# Substitutions in a minibinder against ParE

The target is the plasmid stabilization system protein ParE from an unclassified Lachnospiraceae bacterium, or possibly one domain of it.

Target sequence: MVYDKYDVILSPLAYEDLDNIYNGVLQVSQDLDTAKEYLAALKEKILGLEDNPQIHPIRKYGIFANKGYRYTDYKKYTIIFKILDDTKEVLVITICLTSADV

Its site spans helical residues (Pro12, Leu13, Glu16, Asp17), strand residues (including Ile93, Thr94 and Cys96) and a loop running from Arg59 to Tyr69. The binder is a helical protein of 91 residues.

Starting design: SLKDIYISLFKELLKAPGIDREAIKIGLEFIENIDDDKFLKALREYAEEEDEEALEKHADEIKKAINSDDPQLRNEAAQFLKLVRYAAKNQ

Predicted starting complex, target first:
């Protein structure tokens, strides 16, 4: 059994998205620990892409549909990424809301 | 030109509901002043199209998304355009 190990890299836009998500959770909860825990869990989901990122489906909706983009979800967010097989990297492109109830 | 088409998309996005107009204005000014080849390189990378005709077709998809009733499609169009701006800026 062979596991593919990928280096997970965030685009500048993905860093901006994480910052906005953190600040949004902090603003709603008014609790630093809640916001930190939320972001830590989201980062853990993102880091999980280092293991067999190819098992995640190709994006089939929206602007990123049916190109080389893949996705995975964390709660109300969709993590959109590309696999760079040449360098064994996962590039996280952006983290978008999955639903309109935010 | 492809750059002119995408400048037009930025301008349409400024009119869309629920869009961060200030972020789009900054992106528009940047794209208007960047070399065409830098813009084109970033566009090809994230649209995953090399052919000019395919890139024009992709721009039509973005235009439809900007004018969609679905706020998630409008947001994805905005995120894609911001992505191209970031990529072009970092070249």
């Amino acid at each position: 059994m062979v596991y593919d190990k990928y280096d997970v890299i965030l685009s500048p836009l993905a860093y901006e998205d994480l910052d906005n998500i953190y600040n949004g959770v902090l603003q709603v909860s008014q609790d630093l620990d809640t916001a930190k825990e939320y972001l830590a869990a989201l980062k853990e989901k993102i880091l999980g892409l280092e293991d067999n990122p190819q098992i995640h489906p190709i994006r089939k909706y929206g602007i990123f549909a049916n190109k080389g983009y893949r996705y995975t979800d964390y709660k109300k967010y969709t993590i959109i990424f590309k696999i760079l097989d040449d360098t064994k990297e996962v590039l996280v492109i952006t983290i978008c809301l999955t639903s309109a109830d935010v | 030109s492809l750059k002119d088409i995408y400048i037009s998309l930025f301008k349409e996005l400024l009119k869309a509901p629920g869009i961060d107009r200030e972020a789009i204005k900054i992106g528009l000014e940047f794209i208007e002043n960047i070399d065409d080849d830098k813009f084109l390189k970033a566009l090809r990378e994230y649209a995953e199209e090399e052919d000019e005709e395919a890139l024009e077709k992709h721009a039509d998809e973005i235009k439809k998304a900007i004018n969609s009733d679905d706020p998630q499609l409008r947001n994805e169009a905005a995120q894609f355009l911001k992505l191209v701006r970031y990529a072009a800026k970092n070249q």

Every structure and binding effect described here is computed, not measured. Each round alters the reference, the best design so far, and all substitutions are in the binder.

## Round 1: Glu76Tyr + Gln79Met

Of the reference and the Glu76Tyr + Gln79Met variant, the reference is the better predicted binder. In helix 5, Glu76 forms a salt bridge with target Arg59, and Gln79 hydrogen-bonds to target Asp17 and Thr94. The variant cannot be placed reliably, plausibly because tyrosine lacks the charge and methionine the amide.

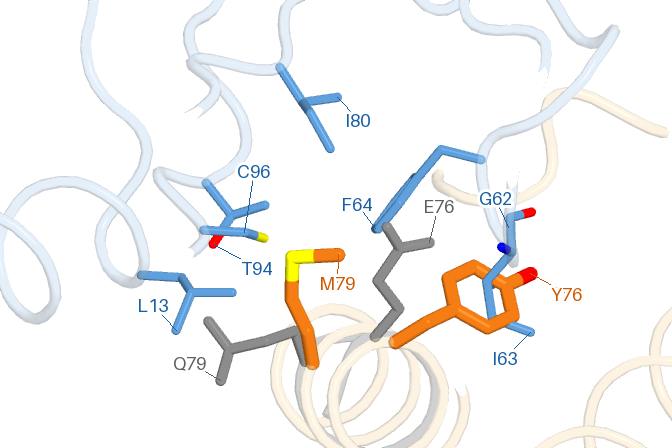
Glu76Tyr + Gln79Met laid onto the earlier pose near target Ile63, Phe64 and Thr94, with old side chains gray, new ones orange and target residues blue. Only one of the repeated predictions is pictured each time, with dashes for its possible hydrogen bonds; the discussion ignores those that don't recur across predictions.

## Round 2: Glu48Arg + Gln79Asn + Leu83Tyr

Predicted affinity following Glu48Arg + Gln79Asn + Leu83Tyr decreases sharply, and no dependable pose emerges. Arginine reverses a loop charge paired with target Lys82, and asparagine shortens the amide's reach. Tyrosine may crowd the greasy patch of target Leu13, Phe64 and Ile93 that Leu83 occupies.

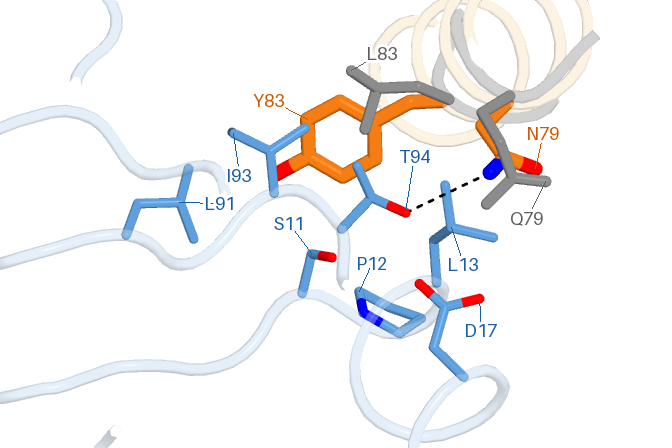
Leu83Tyr and Gln79Asn beside target Leu13, Asp17, Ile93 and Thr94.

## Round 3: Ala47Gln + Glu48Lys + Tyr86Val

Ala47Gln + Glu48Lys + Tyr86Val sends predicted binding far below the reference, leaving the pose uncertain. Ala47 only grazes the target, and lysine reverses the charge at 48. Tyr86 rests on target Pro12 and Leu13 and hydrogen-bonds to Glu16, a combination that small, nonpolar valine cannot offer.

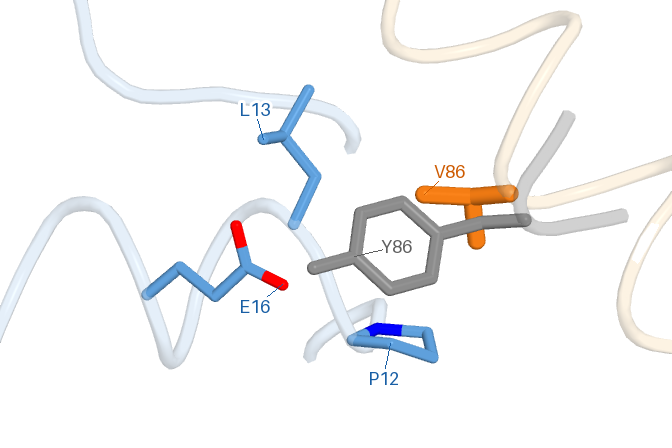
Tyr86Val beside target Pro12, Leu13 and Glu16.

## Round 4: Glu48Lys + His58Leu

Between the reference and the Glu48Lys + His58Leu variant, the model prefers the variant, which becomes the reference. Lys48 still lies against target Lys67 but trades its salt bridge to target Lys82 for a nearby like charge, and binder Glu49 loses its bridge to Lys67. Leu58, in helix 4, hardly reaches the target.

These local changes do not explain the gain. New contacts elsewhere may: binder Asn75 hydrogen-bonds to the backbone of target Leu97, and binder Glu76 meets target Cys96.

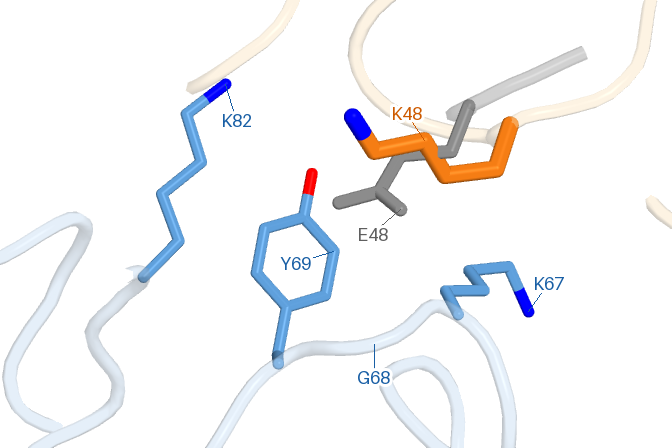
Glu48Lys beside target Lys67, Tyr69 and Lys82.

## Round 5: Ala16Ser + Lys41Glu + Asn75Gln

With Ala16Ser + Lys41Glu + Asn75Gln, computed affinity falls steeply. Binder positions 16 and 41 make no lasting target contact. Gln75 lacks the asparagine's bond to target Leu97, and binder Glu76 and Gln79 lose their packing against target Cys96, suggesting that this edge loosens.

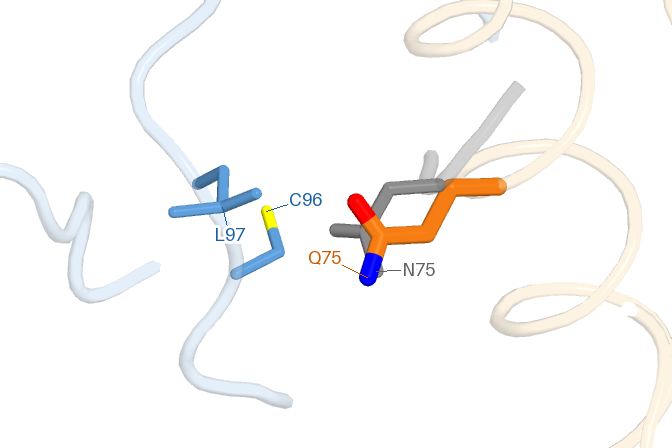
Asn75Gln beside target Cys96 and Leu97.

## Round 6: Leu73Tyr + Ala77Phe + Gln79Ser

Leu73Tyr + Ala77Phe + Gln79Ser puts predicted binding well below the reference, with no trustworthy pose. Leu73 and Ala77 only brush the target loop at Tyr61 to Ile63, where aromatic rings may not fit. Serine is probably too short to reach target Asp17 and Thr94.

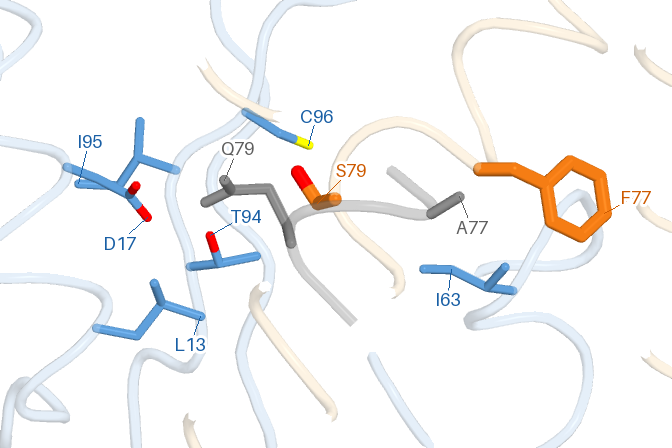
Gln79Ser and Ala77Phe near target Asp17, Ile63 and Thr94.

## Round 7: Gly27Ala + Asn75Gln + Val84Ile

Of the two, the Gly27Ala + Asn75Gln + Val84Ile variant is expected to bind better than the reference, and replaces it. Here Gln75 keeps the backbone bond to target Leu97 and packs against Cys96. Binder Gln79 gains contact with target Leu13 as binder Leu83 loses it.

Ala27 and Ile84 lie off the interface and may steady the fold, alanine being a better helix former than glycine. Since Asn75Gln also appears in round 5, its effect seems to depend on its companions.

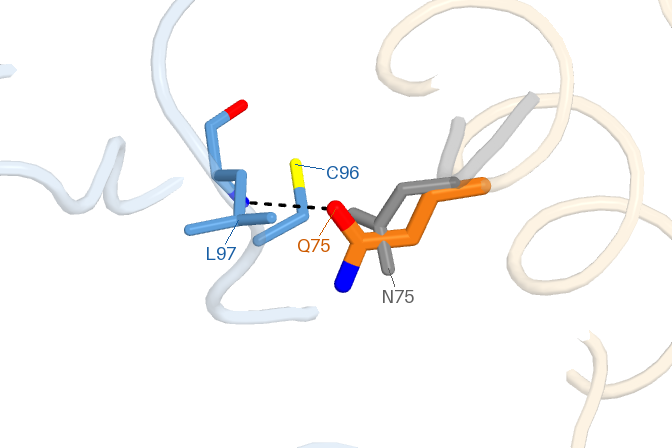
Asn75Gln with target Cys96 and Leu97.

## Round 8: Tyr46Phe + Ala47Pro + Leu83Glu

Modelled affinity after Tyr46Phe + Ala47Pro + Leu83Glu drops greatly, and the pose is unresolved. Phenylalanine could retain the backbone bond from position 46 to target Tyr69, but the neighboring proline may distort helix 3. Glutamate brings a charge where leucine covered the hydrophobic target Ile93.

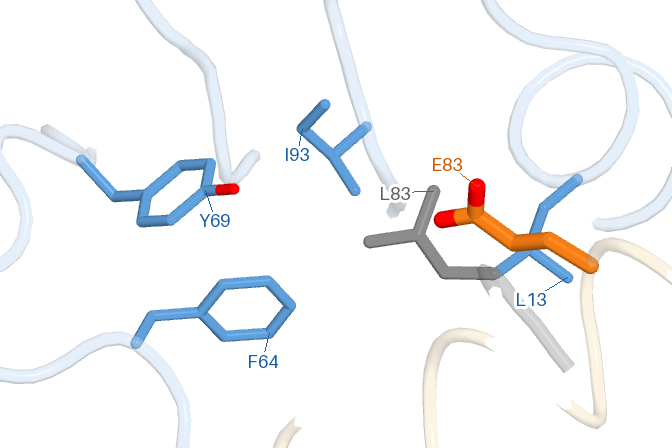
Leu83Glu near target Leu13, Phe64 and Ile93.

## Round 9: Glu61Met + Ile62Leu + Asn90Leu

Glu61Met + Ile62Leu + Asn90Leu leaves predicted binding far weaker, without a reliable pose. Ile62 in helix 4 leans on target Ile63, while Glu61 and Asn90 merely skim the target. Such modest contacts leave so large a loss unexplained.

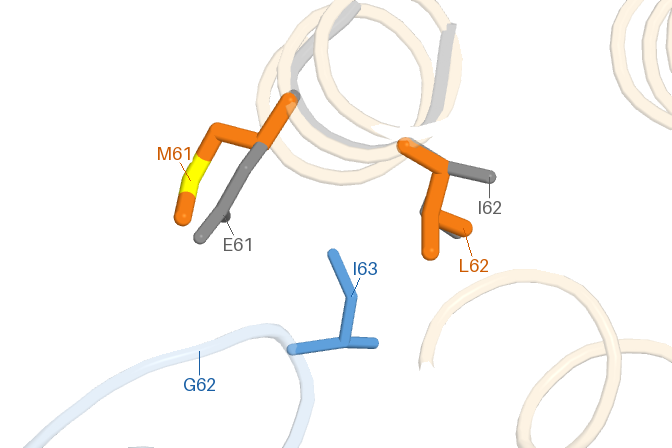
Glu61Met and Ile62Leu laid onto the earlier pose beside target Gly62 and Ile63.

## Round 10: Leu9Phe + Glu76Asp + Tyr86Phe

Set against the Leu9Phe + Glu76Asp + Tyr86Phe variant, the reference is by far the better predicted binder. The variant's placement is doubtful. Leu9 is off the interface, but shorter aspartate may fail to bridge target Arg59 and the Ile63 backbone. Phenylalanine at 86 lacks a hydroxyl for target Glu16.

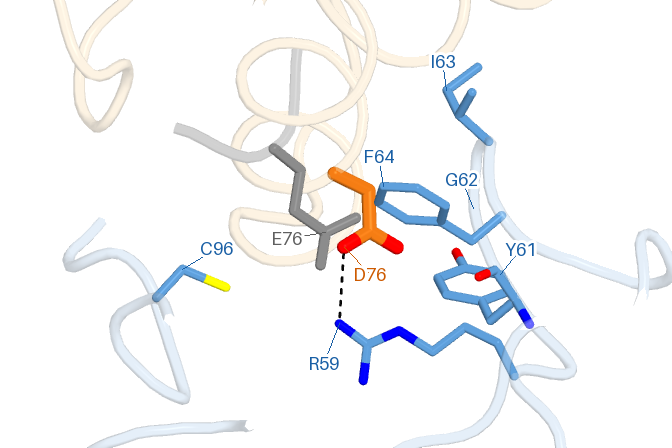
Glu76Asp near target Arg59, Ile63 and Phe64.

## Round 11: Glu45Gln + Tyr46Leu

Expected affinity following Glu45Gln + Tyr46Leu decreases markedly. The binder shifts, bringing Gln45 against target Leu84 and Thr87, and Leu46 against target Lys82 and Leu84. This packing apparently cannot repay the lost hydrogen bonds from binder position 46 to target Tyr69 and from binder Tyr86 to target Glu16.

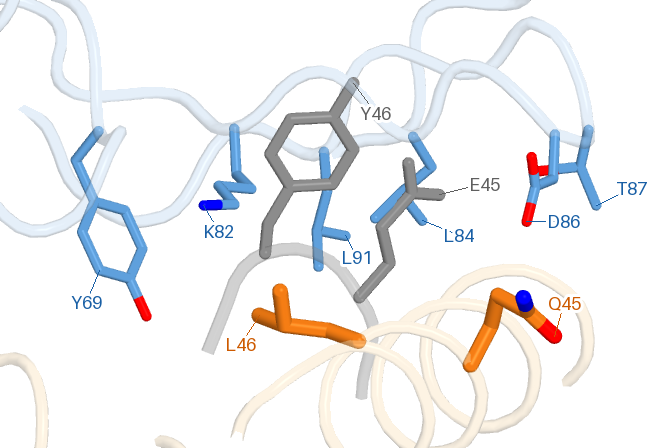
Tyr46Leu and Glu45Gln, with the old binder laid onto the new pose, near target Tyr69, Lys82 and Leu84.

## Round 12: Ala47Gln + Gln72Tyr + Phe80Leu

Ala47Gln + Gln72Tyr + Phe80Leu takes computed binding far down, and the pose moves. Gln47 makes no lasting contact, while Tyr72 adds target Thr98 to the glutamine's partners. Leu80 scarcely reaches target Ile63, whereas phenylalanine covered both Ile63 and Phe64. Losing that hydrophobic cover is a likely cost.

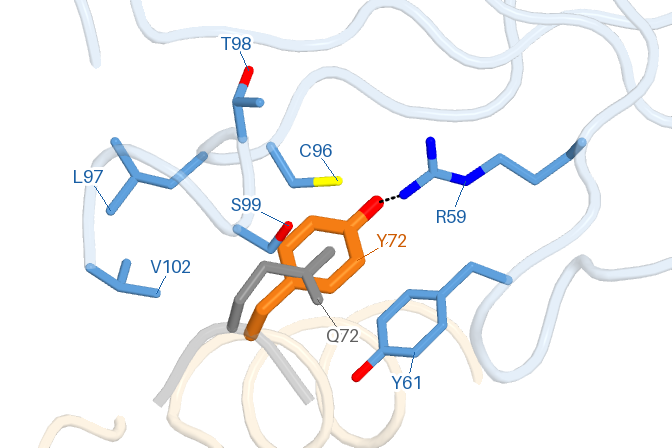
Gln72Tyr near target Leu97, Thr98 and Ser99.

## Round 13: Phe30Gly + Glu50Asp + Arg85Tyr

Of the reference and the Phe30Gly + Glu50Asp + Arg85Tyr variant, the variant is the better predicted binder and is carried forward. None of these positions holds a target contact before or after. Binder Leu73 now packs against target Tyr61, but the cause of the gain remains unclear.

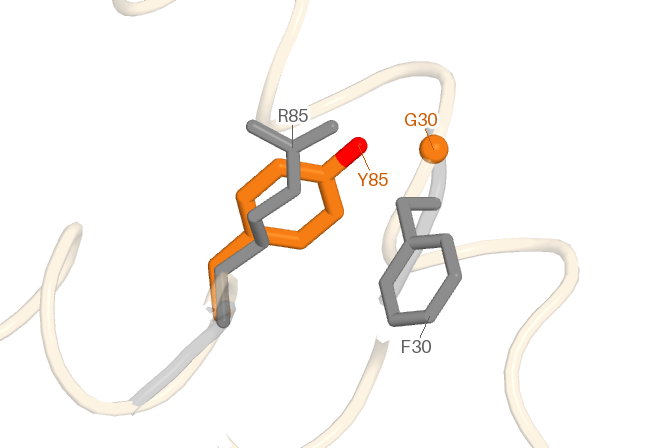
Phe30Gly and Arg85Tyr, with no target residue close enough to be drawn.

## Round 14: Ala47Arg + Gln72His

Predicted affinity decreases with Ala47Arg + Gln72His. Arg47 gains a hydrogen bond to the backbone of target Ile63, and His72 gains one to that of Thr98. However, position 72 leaves target Tyr61, and Arg47 seems to displace binder Lys48 and Leu58 from target Lys67. Added hydrogen bonds need not outweigh lost packing.

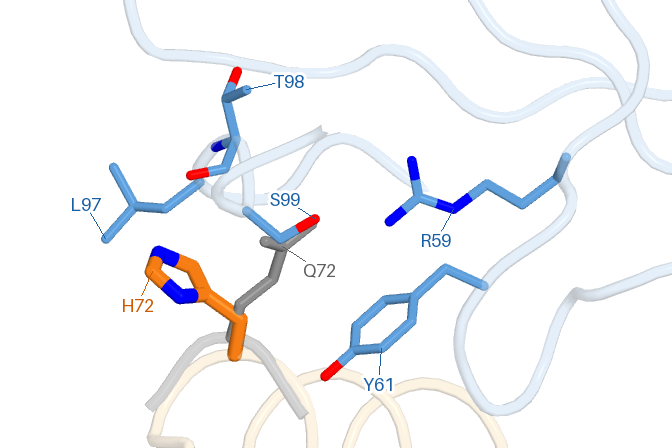
Gln72His near target Tyr61, Leu97, Thr98 and Ser99.

## Round 15: Ile62Val + Gln72Glu + Glu76Gln

Ile62Val + Gln72Glu + Glu76Gln brings modelled binding far below the reference. Smaller Val62 withdraws from target Ile63, and Glu72 exchanges target Tyr61 and Thr98 for Ser99. Neutral Gln76 keeps the bond to the Ile63 backbone but loses the Arg59 salt bridge, suggesting that the charge matters.

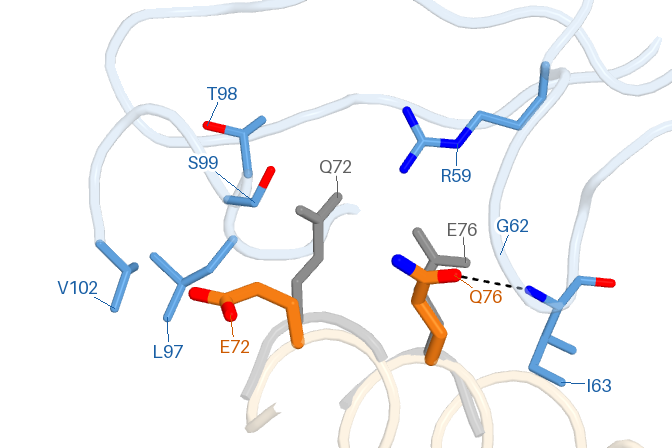
Glu76Gln and Gln72Glu near target Arg59, Ile63 and Ser99.

## Round 16: Lys48Tyr + Leu73Met + Lys82Leu

Compared with the Lys48Tyr + Leu73Met + Lys82Leu variant, the reference is predicted to bind much better. Tyr48 only grazes target Lys67, and Met73 slips from target Tyr61 to Gly62. Binder Leu82 loses the lysine's salt bridge to target Glu16 and most of its contact with Leu13. Hydrogen bonds to target Leu97 and Asp17 also vanish, suggesting that helix 5 sits less snugly.

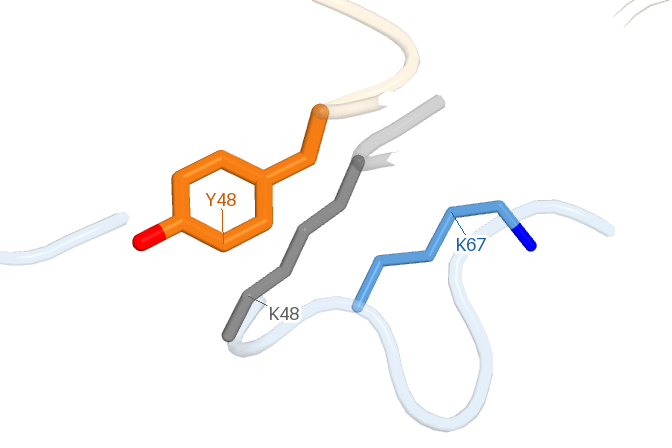
Lys48Tyr beside target Lys67.

## The final design

The best design comes from round 13 and retains the substitutions of rounds 4 and 7. It is predicted to bind far better than the starting design, with a confidently modelled interface.

Final sequence: SLKDIYISLFKELLKAPGIDREAIKIALEGIENIDDDKFLKALREYAKEDDEEALEKLADEIKKAINSDDPQLRQEAAQFLKLIYYAAKNQ

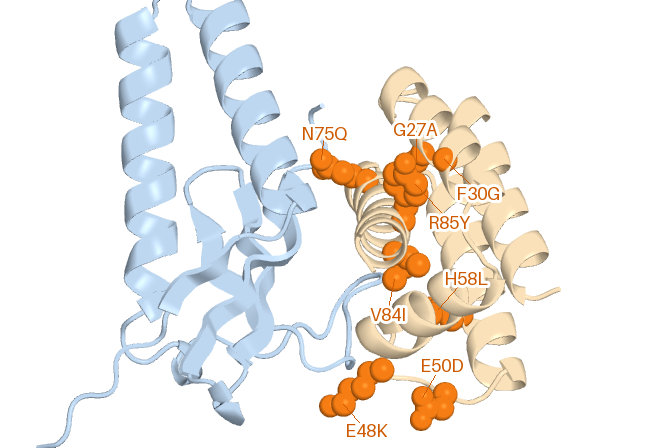
The whole final complex, with the target pale blue, the binder pale orange and side chains that differ from the start as orange spheres.

## What ParE wants from a binder

No substitution is tested alone, so individual preferences are inferences. The predictions favor an interface carried by helix 5. Its polar anchors are a long acid at 76 for target Arg59, glutamine at 79 for Asp17 and Thr94, lysine at 82 for Glu16, and tyrosine at 86 for Pro12, Leu13 and Glu16. Between them, binder Phe80 covers target Ile63 and Phe64, and binder Leu83 covers Ile93.

Around this core, the predictions favor binder Gln72 and Leu73 against target Tyr61, an amide at 75 reaching the Leu97 backbone, Ile62 on target Ile63, and Tyr46 beside target Tyr69. They disfavor shortening or neutralizing the anchors, shrinking Phe80, and placing charge or bulk at 83. Predicted gains come with that core intact and changes confined to the rim or beyond it.